Interviewer: The target is a KTSC domain-containing protein from Pseudomonadota.

Its sequence: MPIIPMIEVESSQIHSIGHDPNSNTLAIRFYRGFGSKKQPGATYHYEHFNADDYEAFRNAESKGKHFGAQIKPFASKHPYTRVAD

The starting minibinder: GITLDQLLDFYDDFMEMENEFHDIMGKLYQEGKKAGLLKNLSEDKYTKIMAKYVKKFDKIRKAIEKQLEKMMKEEAARQ

Folding the sequences together gives this model.
């Protein structure tokens, strides 16, 4: 998998996001920990995530709420893998 | 009782377990649909059910976060 460019976002749960339009792959790097111990954690790749899906996610007022409502319950449509650090 | 470090580990493990839950359920749903076993369970109905679980898991996560906040305040107060 080529490296997917990531942008940092303002979210309590999500550190950064990216998209590869050639493979329709969404990348999300989540935070690990809480409060003062919070730090960037693992990255996950979600398949079958087209440009319209990404535009909706990137423009969401809350990335965390969008993920929980529009991506997380849809694992049947968006198989995902944890990327090795 | 539970230590702050133990609760922090549990918090991270909880979120990983929820991610695994969604992964397993999505795969089982697709396998069941392919096998013709889930004719009364449309993908729309399936995702609405899973969205309810997302809300339930969010409530649990917030309860853990509330306890974490309390314990971190207690830790800071001892300084």
């Amino acid at each position: 998998m080529p490296i997917i460019p990531m942008i940092e976002v303002e979210s309590s749960q999500i550190h950064s996001i990216g998209h590869d339009p050639n493979s329709n792959t969404l990348a999300i790097r989540f935070y690990r920990g809480f409060g003062s111990k919070k730090q960037p954690g693992a990255t996950y790749h979600y398949e079958h995530f087209n440009a319209d899906d990404y535009e909706a996610f990137r423009n969401a007022e809350s990335k965390g709420k969008h993920f929980g409502a529009q991506i997380k319950p849809f694992a049947s449509k968006h198989p995902y893998t944890r990327v090795a650090d | 009782g539970i230590t702050l470090d133990q609760l922090l580990d549990f918090y991270d493990d909880f979120m990983e377990m929820e991610n695994e839950f969604h992964d397993i359920m999505g795969k089982l749903y697709q396998e069941g649909k392919k096998a013709g076993l889930l004719k009364n369970l449309s993908e729309d109905k399936y995702t609405k059910i899973m969205a309810k679980y997302v809300k339930k898991f969010d409530k649990i996560r917030k309860a853990i976060e509330k306890q974490l906040e309390k314990m971190m305040k207690e830790e800071a107060a001892r300084q």

Designer: All structures and outcomes here come from prediction rather than measurement.

Interviewer: Does changing the binder's L8→K weaken or strengthen its grip?

Designer: It is predicted to weaken it. L8, in helix 1, rests against target K37, and with lysine the binder has no reliable placement. Two neighbouring positive charges may repel.

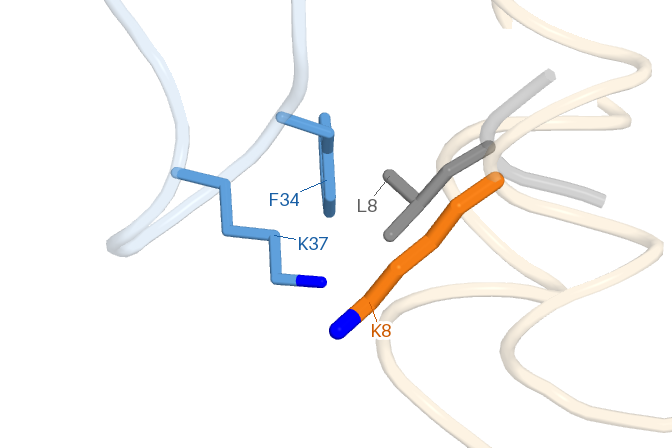
L8→K beside target F34 and K37, with the old side chain gray, the new one orange and target residues blue. Dashes in these pictures mark polar contacts in a single prediction; some don't hold up in repeat predictions, and the text doesn't count them.

Interviewer: Is the L4→Y mutant worse at binding than the parent sequence?

Designer: Yes, predicted to be worse. L4, early in helix 1, only grazes target K37, yet tyrosine leaves the binding arrangement uncertain. So slight a contact doesn't explain the loss.

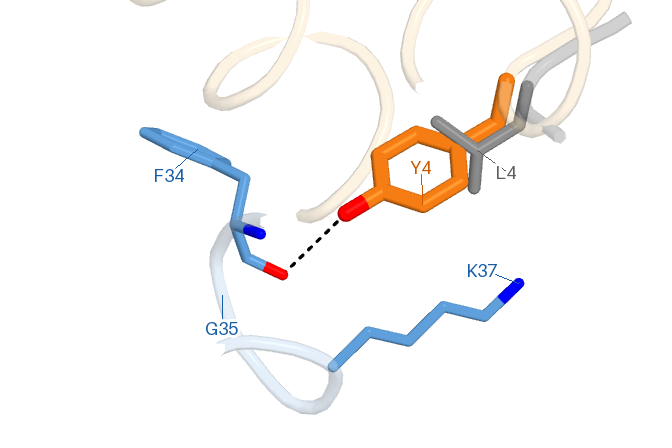
L4→Y near target F34, G35 and K37.

Interviewer: Is G26→Q likely to hurt the interaction?

Designer: Yes, it is expected to. G26, in helix 1, sits just within reach of target A75 and S76, and the mutant cannot be positioned with confidence. There may be too little room for glutamine.

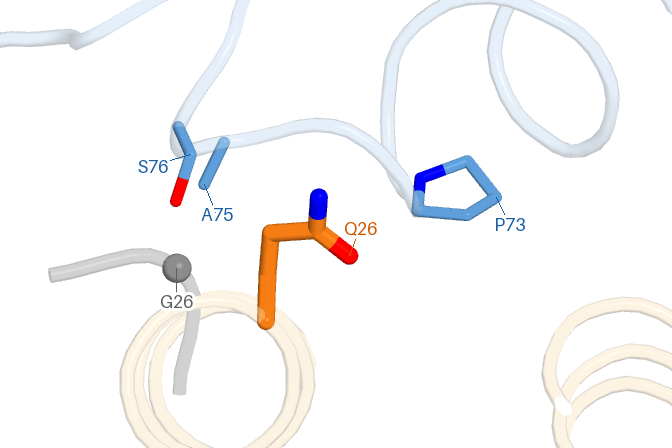
G26→Q near target P73, A75 and S76.

Interviewer: Does D23→R weaken binding?

Designer: No, it greatly strengthens predicted binding, and this becomes the parent sequence. Both residues lie against target Y80 from helix 1 and share a backbone hydrogen bond with it, so the contacts alone don't account for the gain.

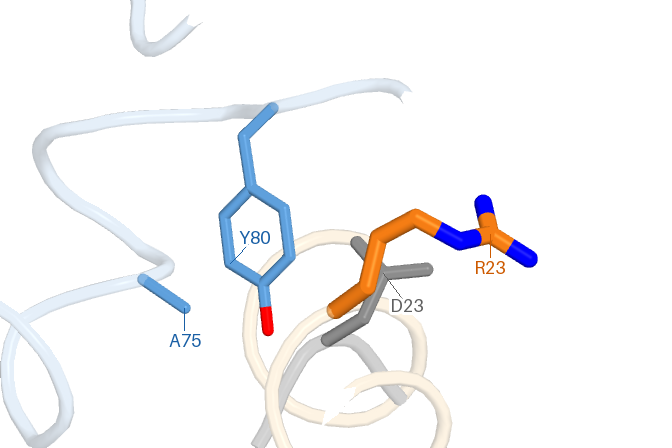
D23→R with target A75 and Y80.

Interviewer: Is the R23→M mutant a stronger binder?

Designer: No, it is modelled to bind about as well, so R23 stays. Methionine keeps the contacts with target Y80 and also reaches Y44 and T81. Positive charge therefore seems unnecessary here. The earlier gain may come from a longer side chain or from removing the acid.

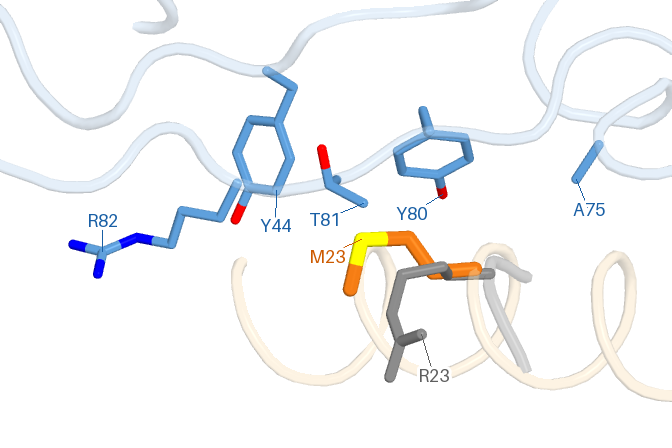
R23→M among target Y44, A75, Y80, T81 and R82.

Interviewer: Do E18→D, Q30→R and T47→I together weaken or strengthen the grip?

Designer: They strengthen the predicted grip, and all three carry forward. In helix 1, D18 keeps the salt bridge to target K72 but loses the packing against it. R30 shifts a hydrogen bond from the backbone of target S76 to that of A75 and extends to P79. In helix 2, I47 stays on target F74, giving up threonine's contact with P73. No single change can take the credit.

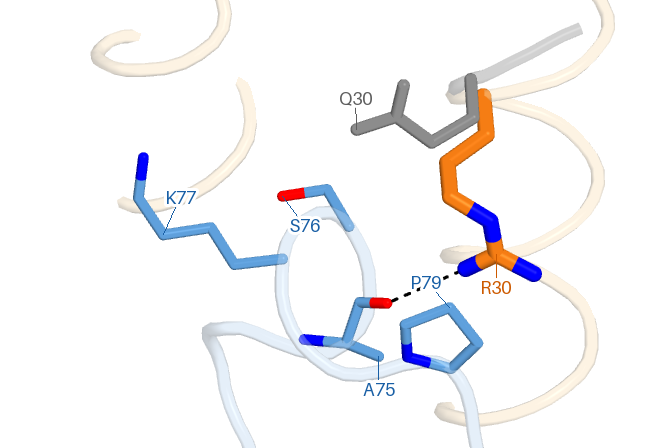
Q30→R with target A75, S76, K77 and P79.

Interviewer: Is the E16→D mutant worse than the parent sequence?

Designer: No, they're comparable in the predictions, and E16 stays. This helix 1 residue pairs with target R82 in the starting design, but in the present background neither acid holds a steady contact.

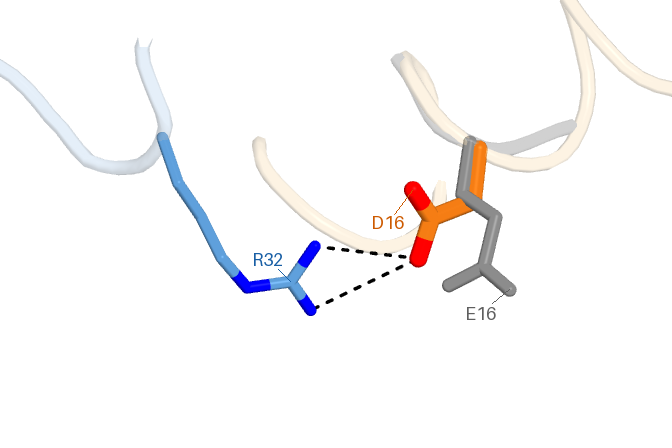
E16→D near target R32.

Interviewer: Is I47→M likely to hurt the interaction?

Designer: Yes, the predicted loss is large. Methionine still meets target F74 and now touches K77, while the binder's E43 loses its salt bridge to that lysine and its packing against target S76. The longer chain may disturb its neighbour's contacts.

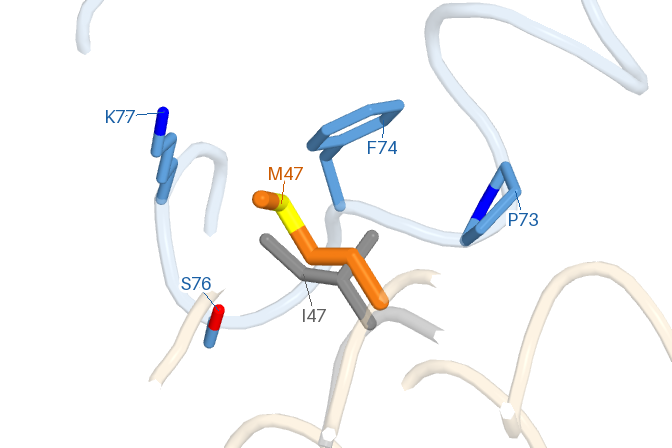
I47→M with target P73, F74, S76 and K77.

Interviewer: Does R30→K weaken binding?

Designer: No, computed binding looks unaffected, and R30 remains. Lysine still lies along target S76 and P79, though the hydrogen bond to A75 goes, as does binder E43's packing on S76. Both seem dispensable.

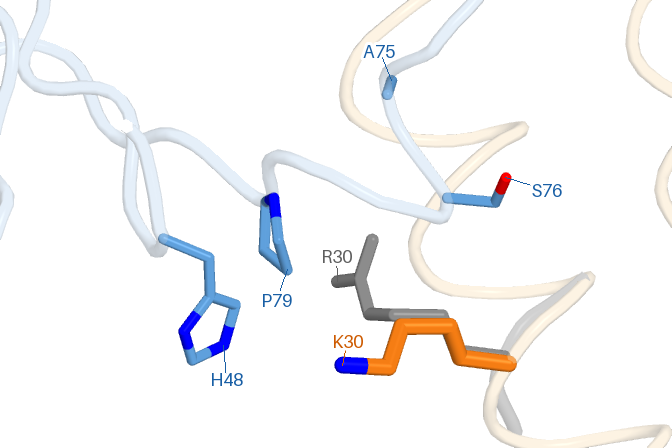
R30→K with target H48, A75, S76 and P79.

Interviewer: Is the I47→D mutant a stronger binder?

Designer: No, it is predicted to be weaker. Aspartate keeps contact with target F74 and forms a salt bridge to K77, but binder E43 loses its own bridge there and its packing on S76. Binder H22 also loses a hydrogen bond to the backbone of target K72. As with methionine, engaging K77 from position 47 may come at E43's expense.

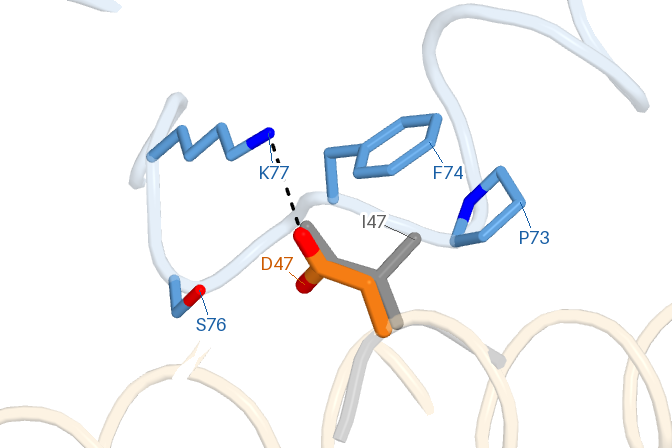
I47→D with target P73, F74, S76 and K77.

Interviewer: Does N19→M weaken or strengthen the grip?

Designer: It strengthens the modelled grip and joins the parent sequence. N19, in helix 1, touches target Y44 and shares a backbone hydrogen bond with Y80. Methionine keeps both and also nestles against target F30, F67 and Y80. A flexible, nonpolar chain probably fills this aromatic pocket better than a short, polar amide.

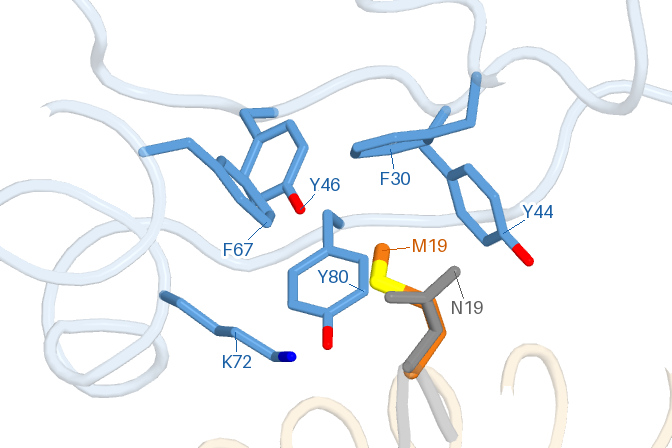
N19→M among target F30, Y44, Y46, F67, K72 and Y80.

Interviewer: Is the binder's Y46→F mutant worse than the parent sequence?

Designer: No, they're predicted to be comparable, so tyrosine stays. Either ring leans on target S76 from helix 2, suggesting that the hydroxyl adds little.

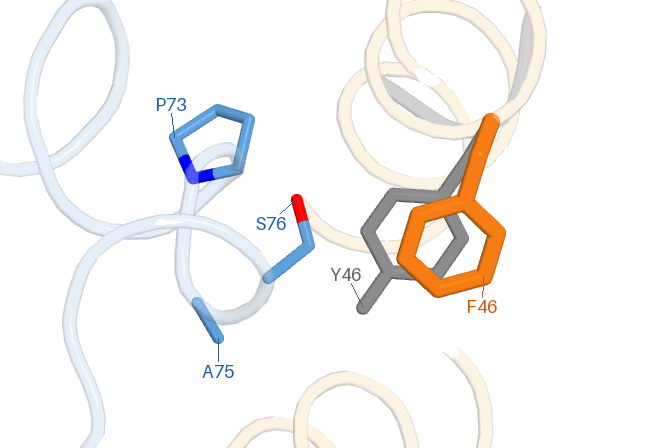
Binder Y46→F with target P73, A75 and S76.

Interviewer: Are Y29→F, R30→L and E43→G together likely to hurt?

Designer: Yes, weaker binding is expected. F29, in helix 1, keeps tyrosine's contact with target S76. L30 still covers target S76 and P79 but drops the hydrogen bond to A75. G43 gives up all of glutamate's contacts, including the hydrogen bond to target S76 and the salt bridge to K77. Glycine also tends to destabilize helices, which makes it a plausible culprit, though this mutant doesn't isolate it.

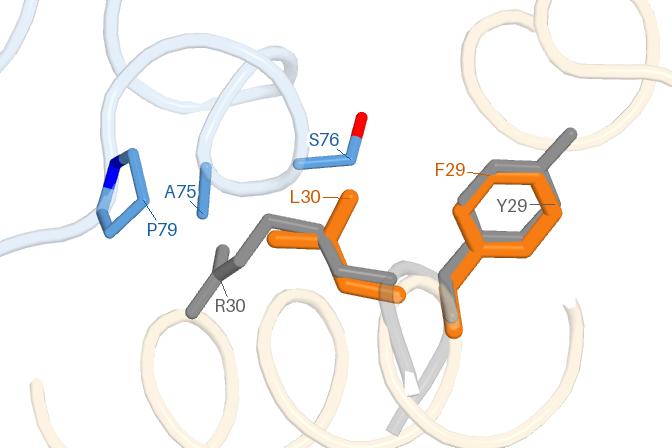
R30→L and Y29→F with target A75, S76 and P79.

Interviewer: Does combining D5→E, H22→F and Y46→F weaken binding?

Designer: No, predicted binding is about the same, and none is kept. In helix 1, neither acid at position 5 engages the target steadily, and F22 rests on target K72 as histidine does. F46 again preserves the contact with target S76.

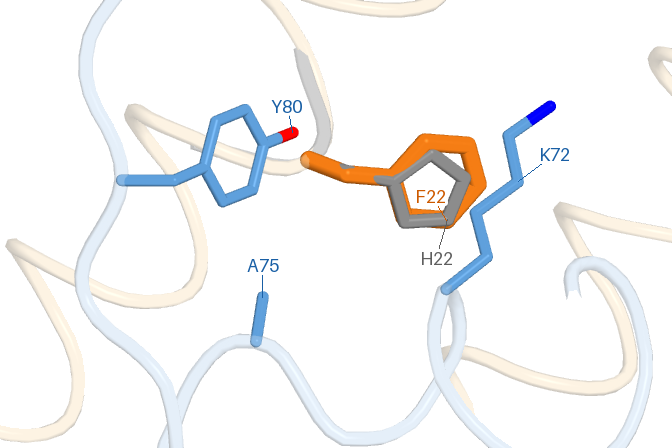
H22→F with target K72, A75 and Y80.

Interviewer: Is the M72→L mutant a stronger binder?

Designer: No, it is computed to bind about as well, so M72 stays. Both nonpolar chains sit against target F34 and K37 from helix 2. Binder E75 gains a salt bridge to K37, with no evident benefit.

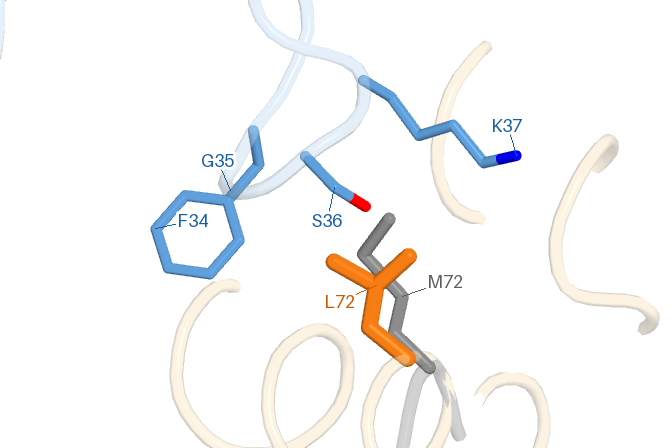
Binder M72→L with target F34, G35, S36 and K37.

Interviewer: Do R30→Y, Y46→Q and V54→Q together weaken or strengthen the grip?

Designer: They sharply weaken the predicted grip. Y30 loses target A75 and P79 and only brushes S76. Q46 trades packing against that serine for a hydrogen bond. In helix 2, Q54 exchanges valine's fit against target G68, K72 and P73 for a hydrogen bond to K72. Binder E43 also loses contacts with target S76 and K77. The new polar bonds apparently cannot replace the packing, but the blame can't be divided among the changes.

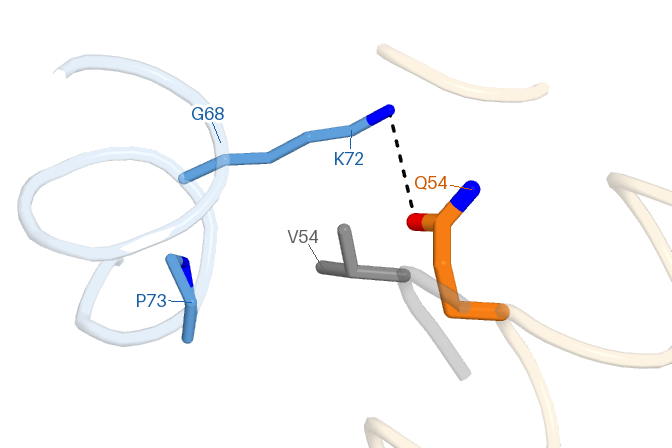
V54→Q with target G68, K72 and P73.

Interviewer: Which design is best overall?

Designer: The one carrying E18→D, N19→M, D23→R, Q30→R and T47→I. It has a confidently modelled interface and is predicted to bind far better than the start.

Its sequence: GITLDQLLDFYDDFMEMDMEFHRIMGKLYREGKKAGLLKNLSEDKYIKIMAKYVKKFDKIRKAIEKQLEKMMKEEAARQ

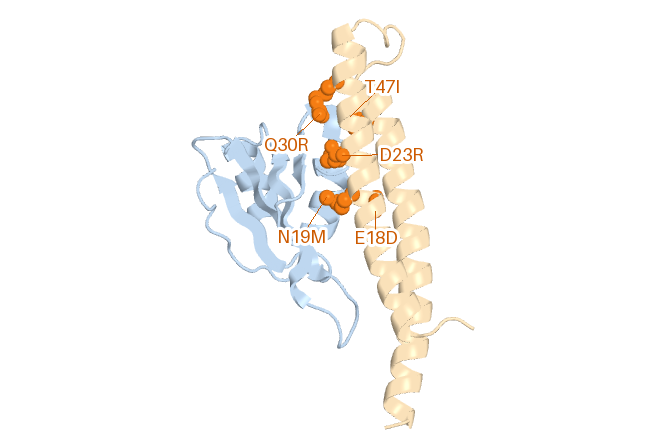
The whole final complex, with the target pale blue, the binder pale orange and side chains that differ from the start as orange spheres.

Interviewer: What does this target want from a binder?

Designer: The predictions favor methionine at binder position 19, within the target's aromatic pocket, and a long side chain at 23, arginine or methionine, against target Y80. They support an acid at 18 for target K72, arginine or lysine at 30 along target S76 and P79, and glutamate at 43 for target K77. Compact, nonpolar I47 and V54 appear to suit the target's surface around P73 and F74. Binder positions 22 and 46 tolerate phenylalanine, and 72 accepts methionine or leucine against target F34.

They disfavor tyrosine at 4, lysine at 8, aspartate at 23, glutamine in place of G26, and methionine or aspartate at 47. They also argue against combinations that strip E43 of its contacts or trade close packing for hydrogen bonds.